# Substitutions at the interface of a nanobody and an actinomycete nitroreductase

Target sequence, nitroreductase from Actinomycetes: MSDWNQQIIDEFRANGGDVRTNGFGRGLVLLHHRGARTGTERVSPVAGIRVDEDTWLAAASKGGAPDNPAWFHNLLAHPDVEIETPDDGTVPVRATQLVGAERDAAWARFTERSEGFRSYEQRTTRTIPVLQLTRRQA

Starting nanobody (VHH) sequence: EVQLVESGGGVVQPGGSLRLSCAASGFTFSNFIMYWYRQAAGIERELIATILTNGKTDYVDSVKGRFTISRDNSENTMYLQMNSLRAEDTGLYYCARPDSFSLDAYYWGQGTLVTVSS

A model of the two together, with the target as the first chain:
């Protein structure tokens, strides 16, 4: 199930980050991540909010599922990765997990954008993690 | 306003067939991946079929070869053709669409009941 990630990836790359499918527009990043146990490289489209020139946020919402998505665990294990972005192309970043008030403020940016994100919080007892992706110097 | 309305449920004997419809409105239907879920009593909703915008389909093993998801973008309608129905197919069937910003199902219809009994 879910070969649609590749359809989204192909559309993202073909259209400079603009994805008409599901109305995503320019609201995605392509997250490059490595399996925490296997080391296998993978690419996942995720909702990404750019907060400034050097910083993006990604929420590990998984639609409100009880467990965090695999890419979250992978980024904790291997935090120096790349993201493909609509405006800046491929950007090397370091992932850090936001906690406490910083996590709450970042999460509010997602819930302000979409009622879907608000509903995910209601579906799960876990606190949905938010990762900050900060541009690394080359 | 996104609306999804399922129809076509009913009572059938084992081995029978039903065709479910999902009428969609309030969004550009042809741009969205669409889902069918089902829910048996006492069980969480289960994703059973997906149809992509390019026409590619996917199914859980328990329905492969018996169920066919399809869409008519000119009528803003998704379908589920259910053949060779079994008692375990009894449940409430929902169509679903992902949120525009999220990758997971968020919008749901009210469901249509399918009962397979002898």
């Amino acid at each position: 199930m879910s070969d649609w990630n590749q359809q989204i990836i192909d559309e993202f790359r073909a259209n400079g980050g603009d994805v008409r499918t599901n109305g995503f527009g320019r609201g995605l990043v392509l997250l490059h991540h490595r399996g925490a146990r296997t080391g296998t490289e993978r690419v996942s489209p995720v909702a990404g909010i750019r907060v400034d020139e050097d910083t993006w946020l990604a929420a590990a919402s998984k639609g409100g599922a009880p467990d965090n998505p695999a890419w979250f665990h992978n980024l904790l294990a291997h935090p120096d990765v790349e993201i493909e972005t609509p405006d800046d192309g491929t950007v090397p970043v370091r992932a850090t997990q936001l906690v406490g008030a910083e996590r709450d403020a970042a999460w509010a940016r997602f819930t302000e954008r979409s009622e879907g994100f608000r509903s995910y919080e209601q579906r799960t007892t876990r606190t949905i993690p938010v990762l900050q992706l900060t541009r690394r110097q080359a | 306003e996104v609306q999804l309305v399922e129809s076509g449920g009913g009572v059938v004997q084992p081995g029978g067939s039903l065709r479910l419809s999902c009428a969609a409105s309030g969004f550009t239907f042809s741009n969205f991946i669409m889902y069918w879920y089902r829910q048996a009593a006492g069980i969480e909703r289960e994703l059973i079929a997906t149809i992509l915008t390019n026409g590619k389909t996917d199914y859980v093993d328990s329905v492969k070869g018996r169920f066919t998801i399809s869409r008519d973008n000119s009528e803003n309608t998704m379908y589920l053709q259910m053949n060779s129905l079994r008692a375990e197919d009894t449940g409430l069937y929902y169509c679903a669409r992902p949120d525009s910003f999220s990758l997971d199902a968020y919008y749901w219809g009210q469901g249509t009941l399918v009962t397979v009994s002898s």

The site comprised the target's N-terminal segment (Met1 to Gln7), a loop around Asn22, strand residues including Ala47, a loop around Gly63 and a largely helical stretch from Phe110 to Tyr120. Both chains are numbered sequentially, without an antibody numbering scheme. All structures and binding effects were computed, and none was measured experimentally.

## CDR1 and CDR2

Versus the starting nanobody, F32Y was predicted to bind equally well. Phe32 in CDR1 had rested against target Asn22. The tyrosine could not be placed reliably, leaving the role of its added hydroxyl unclear, and the starting nanobody remained the current lead.

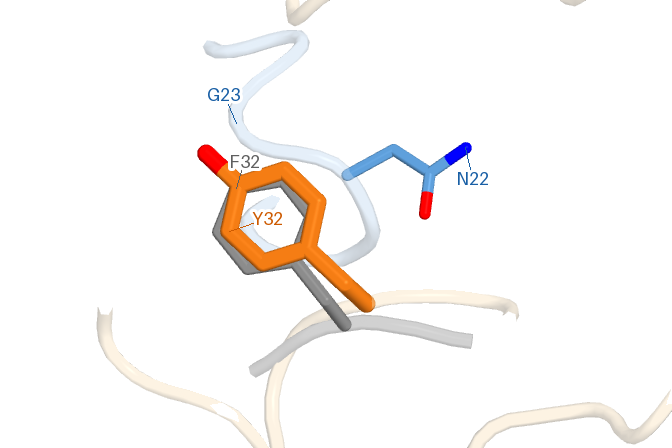
F32Y beside target Asn22 and Gly23, with the old side chain in gray, the new one in orange and target residues in blue. The close-ups each come from a single predicted structure, whose polar contacts are dashed; the text counts only contacts that most of the models share.

Y59M moved predicted binding in neither direction and was not kept. Tyr59 in CDR2 had only grazed target Met1, so there was probably little to lose. The position of the flexible methionine was uncertain.

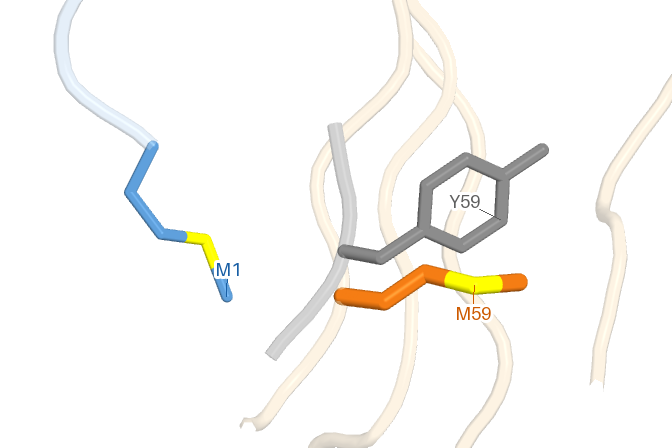
Y59M near target Met1.

## CDR3 between target Trp4 and Tyr120

With S100M, the nanobody was predicted to grip the target about as well as before. Ser100 had lightly brushed target Asn22, Gly23 and Phe24, whereas Met100 lay against Gly23 and made a backbone hydrogen bond to target Ser114. Nanobody Phe101 exchanged target Ile49 for Phe24, while nanobody Ser102 and Asp104 lost contacts. Gains and losses may have cancelled, and serine was retained.

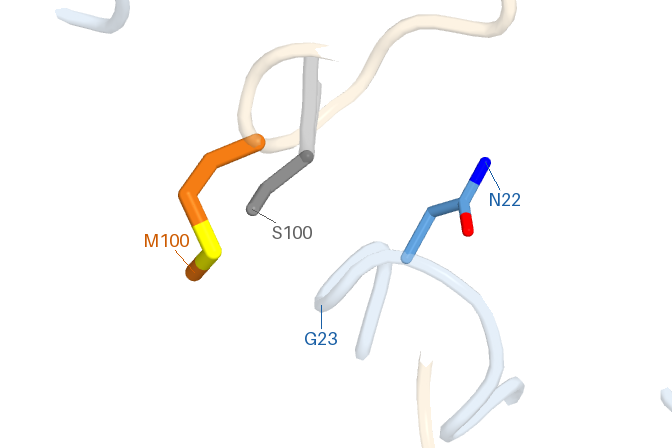
S100M with target Asn22 and Gly23.

Compared with the current lead, S102F bound equally well in the predictions. Ser102 had contacted target Phe117 and Tyr120, hydrogen-bonding to the latter. Phenylalanine gave up that bond but covered both residues and target Gly116. Nearby hydrogen bonds shifted, and packing against target Ile49 and Phe24 disappeared, possibly offsetting the larger ring. The substitution was not adopted.

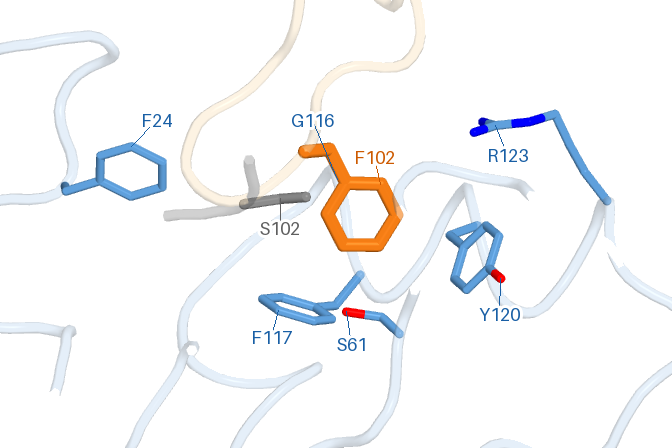
S102F among target Phe24, Ser61, Gly116, Phe117, Tyr120 and Arg123.

P98M sent predicted binding sharply upward, and this design became the current lead. Pro98 had sat against target Asn22, whereas methionine reached the aromatic target residues Trp4 and Phe24. Nanobody Ser100 gained a hydrogen bond to the Asn22 backbone, and nanobody Leu103 gained packing against target Leu28 and Val46. Nanobody Leu52, Lys56 and Tyr106 lost packing against target Trp4, Asp3 and Glu115, respectively.

A long, flexible, nonpolar side chain plausibly suited the aromatic patch. Removing proline's backbone constraint may also have let CDR3 settle more closely, and this design did not separate the two effects.

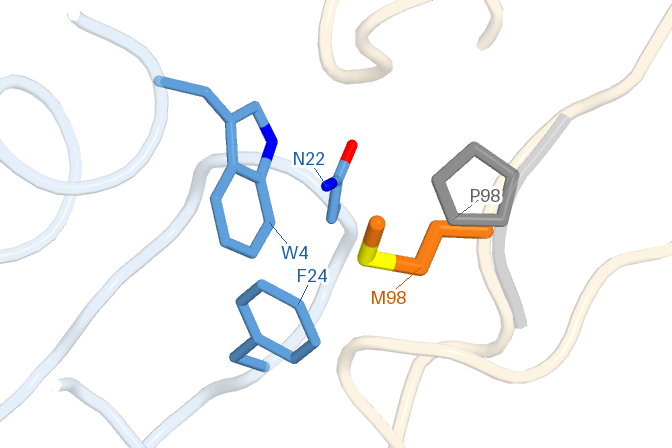
P98M with target Trp4, Asn22 and Phe24.

With A105I added, the nanobody was predicted to grip the target better, and the current lead thereafter carried P98M/A105I. In the preceding lead, Ala105 had touched target Gly116 and Tyr120, with a backbone hydrogen bond to Tyr120. Isoleucine made no consistent target contact, so its own contacts did not explain the gain. Elsewhere, nanobody Ile33, Leu52 and Asp104 gained packing against target Asn22, Trp4 and Tyr120, respectively. The bulkier, β-branched residue may have acted indirectly by shaping the loop.

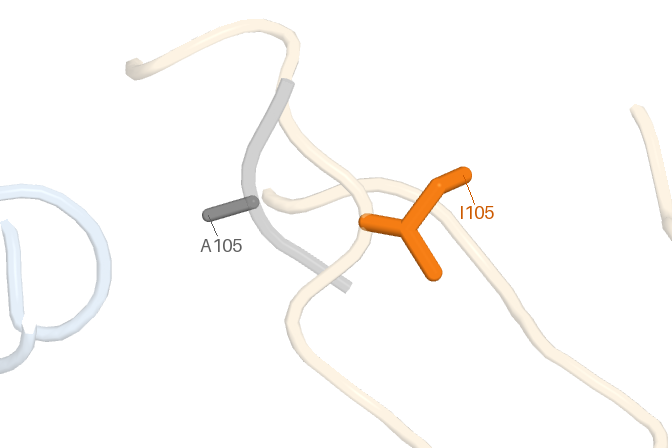
A105I, with the old binder laid onto the new pose and no target residue close enough to be drawn.

## The interface near target Asp3 and Ser119

Versus the current lead, K56R was computed to bind equally well and was set aside. Lys56 in CDR2 had formed a salt bridge with target Asp3. Arginine preserved the positive charge but found no stable partner, suggesting that the bridge contributed little.

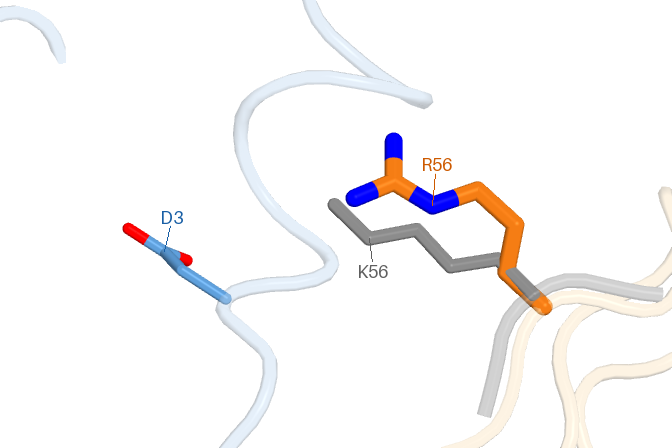
K56R near target Asp3.

For Y106T, the predicted trend in binding was flat. Tyr106 in CDR3 lay across target Glu115, Gly116 and Ser119 in the current lead, while the shorter threonine reached only Gly116. Nanobody Asp104 also lost its hydrogen bond and packing with target Tyr120. The ring appeared dispensable, although its removal offered no advantage and tyrosine stayed.

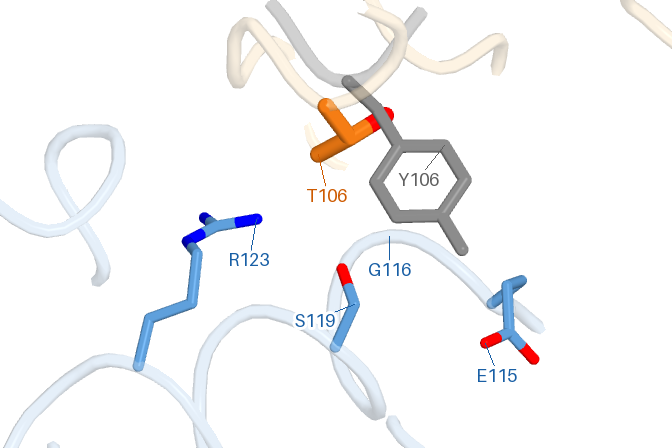
Y106T with target Glu115, Gly116, Ser119 and Arg123.

With Y106Q, the modelled grip on the target was about the same. Glutamine kept the contact with target Gly116 and replaced the rest of tyrosine's packing with hydrogen bonds to target Ser119 and Arg123. Such bonds compete with water, which may explain the even exchange. The current lead was unchanged.

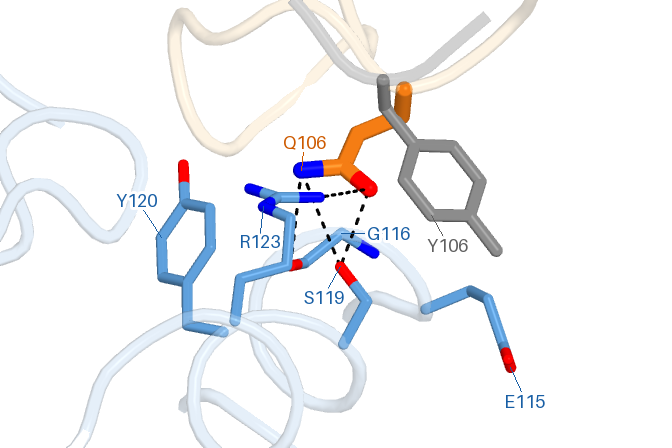
Y106Q with target Glu115, Gly116, Ser119, Tyr120 and Arg123.

K56N matched the current lead in predicted binding and was not carried forward. The short, neutral asparagine lost the salt bridge to target Asp3 and made no lasting contact in its place. Together with the arginine result, this suggested that neither the bridge nor the positive charge was essential.

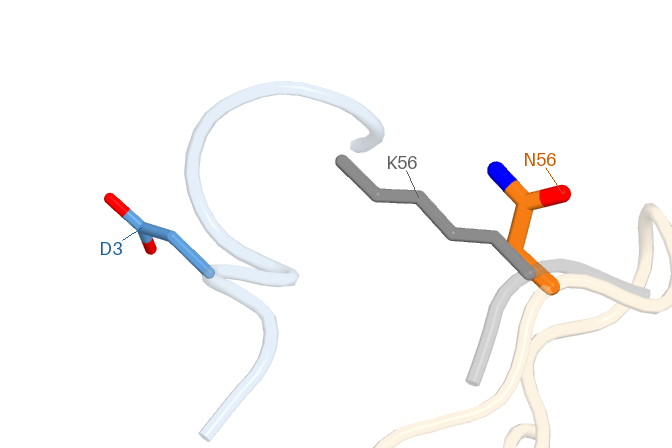
K56N near target Asp3.

## The target's Asn22 loop and Phe110 patch

I33V shifted predicted binding neither up nor down. Ile33 in CDR1 had contacted target Trp4, Thr21 and Asn22. Valine, one carbon smaller, lost Thr21 but preserved the other packing and the backbone hydrogen bond to Asn22. Either branched side chain seemed sufficient, and isoleucine was retained.

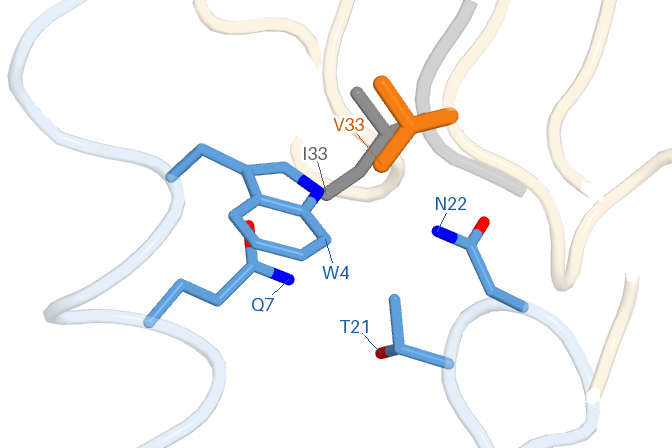
I33V with target Trp4, Gln7, Thr21 and Asn22.

With F101I, the nanobody was expected to hold the target about as firmly as before. Phe101 in CDR3 had nestled among target Ala47, Ile49, Phe110, Arg113, Ser114 and Phe117, of which isoleucine reached only Arg113 and Ser114. Other nanobody residues lost interactions with target Asp3, Pro45 and Ser61, while nanobody Ser102 gained target Gly116. The contacts did not explain why these losses were tolerated. Phenylalanine stayed in the current lead.

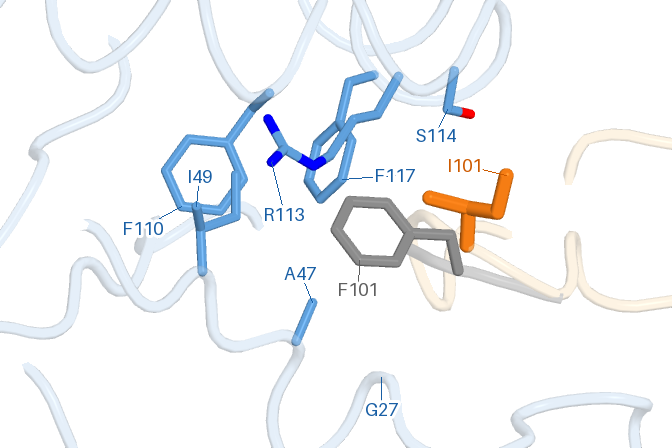
F101I among target Ala47, Ile49, Phe110, Arg113, Ser114 and Phe117.

Against the current lead, N31D was predicted to bind equally well and was not adopted. Asn31 in CDR1 had leaned on target Arg20 and shared a backbone-to-backbone hydrogen bond with target Asn22. Aspartate preserved both interactions and added a salt bridge to Arg20. The cost of stripping water from the charges may have balanced their attraction.

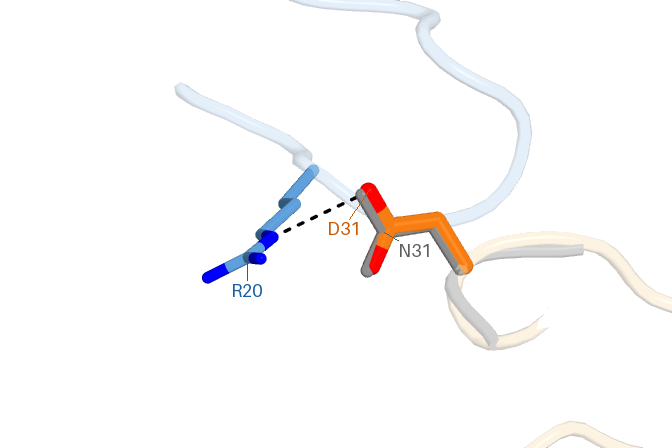
N31D beside target Arg20.

## CDR3 near target Ser61, Leu28 and Ser114

D104G left predicted binding level. Asp104 had hydrogen-bonded to target Ser61, Tyr120 and the Gly63 backbone, while glycine offered only a backbone bond to Tyr120. Nanobody Tyr106 gained a hydrogen bond to target Glu115, but nanobody Leu52 and Lys56 lost their respective interactions with target Trp4 and Asp3. The aspartate's polar network apparently gave little net benefit, though the current lead retained it.

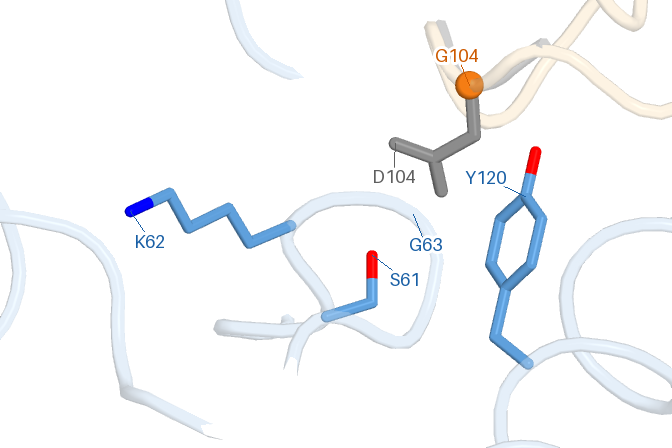
D104G with target Ser61, Lys62, Gly63 and Tyr120.

With L103Y, the computed grip stayed about the same. Leu103 had occupied a nonpolar surface formed by target Trp4, Phe24, Leu28, Pro45, Val46 and Ala47. Tyrosine traded Val46 and Ala47 for target Asn5 and Ile8, and hydrogen-bonded to Asn5. Nanobody Tyr35 and Thr50 also met Trp4, while nanobody Ile33 lost packing against target Asn22. The site seemed to accommodate the ring without rewarding it, and leucine was kept.

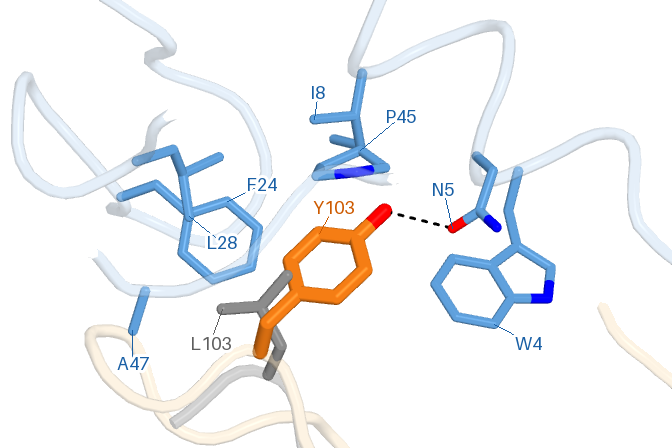
L103Y among target Trp4, Asn5, Ile8, Phe24, Leu28, Pro45 and Ala47.

Versus the current lead, D99Y was predicted to bind worse and was rejected. Asp99 had hydrogen-bonded to target Ser114, whereas tyrosine lay against target Glu115 and Gly116. Although nanobody Ser102 picked up a bond to Ser114, nanobody Met98 lost target Phe24, Ile33 lost packing against target Asn22, and Asp104 lost its bond to target Ser61. Replacing the small acidic side chain with a bulky ring may have shifted CDR3 away from its favored fit.

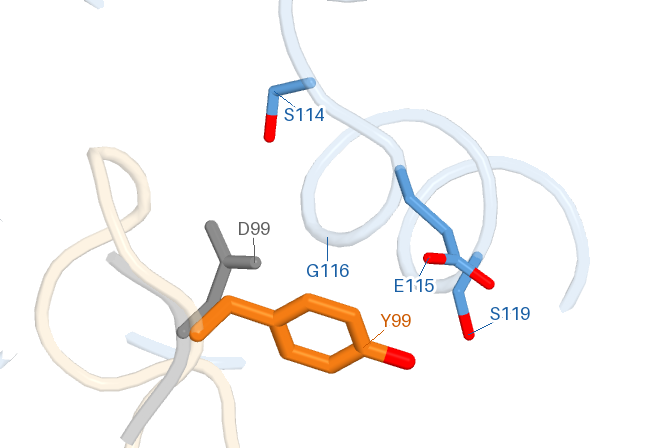
D99Y with target Ser114, Glu115, Gly116 and Ser119.

F101E produced no clear movement in predicted binding and was not kept. Glutamate gave up phenylalanine's broad nonpolar packing, stayed against target Ser114 and formed a salt bridge with target Arg113. Nanobody Leu103 lost contact with target Trp4 and Pro45. The bridge may have compensated, but isoleucine had been tolerated without it, pointing to a permissive position.

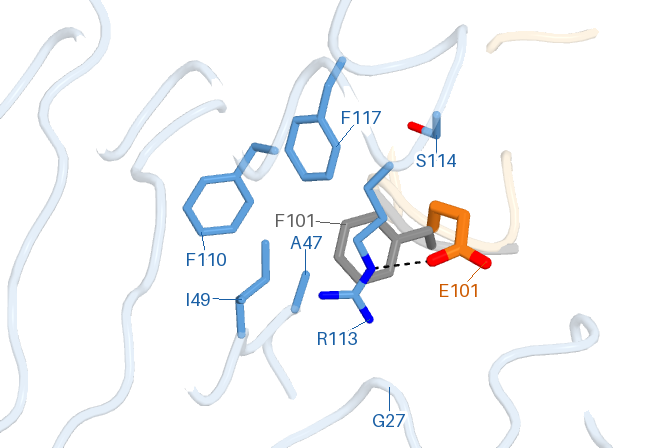
F101E among target Ala47, Ile49, Phe110, Arg113, Ser114 and Phe117.

## The interface as a whole

The best design carried P98M/A105I. It was predicted to bind far better than the starting nanobody, and its interface was modelled with moderate confidence.

Final sequence: EVQLVESGGGVVQPGGSLRLSCAASGFTFSNFIMYWYRQAAGIERELIATILTNGKTDYVDSVKGRFTISRDNSENTMYLQMNSLRAEDTGLYYCARMDSFSLDIYYWGQGTLVTVSS

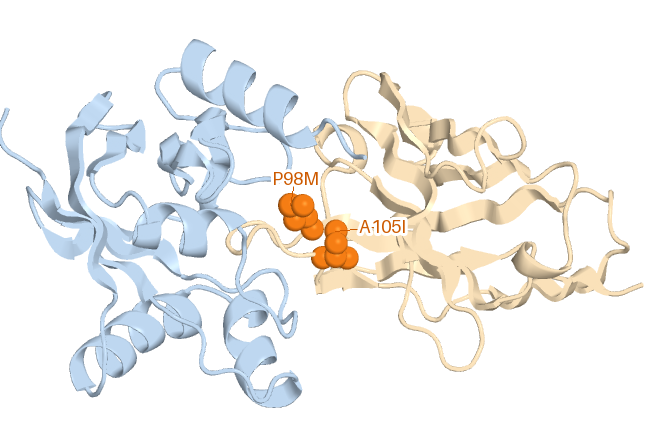
The whole final complex, with the target in pale blue, the nanobody in pale orange and its Met98 and Ile105 side chains as orange spheres.

The predictions favor a binder with a flexible, nonpolar methionine at position 98, facing target Trp4 and Phe24, and isoleucine over alanine at 105, probably for an indirect effect on CDR3. They also favor keeping the small, acidic Asp99 beside target Ser114. Supporting packing can come from isoleucine or valine at binder position 33 and leucine or tyrosine at 103. Binder positions 56, 101, 104 and 106 tolerated quite different side chains, and added salt bridges to target Arg20 or Arg113 brought no predicted gain. The choices to avoid, on these predictions, are proline at binder position 98 and a bulky tyrosine at 99.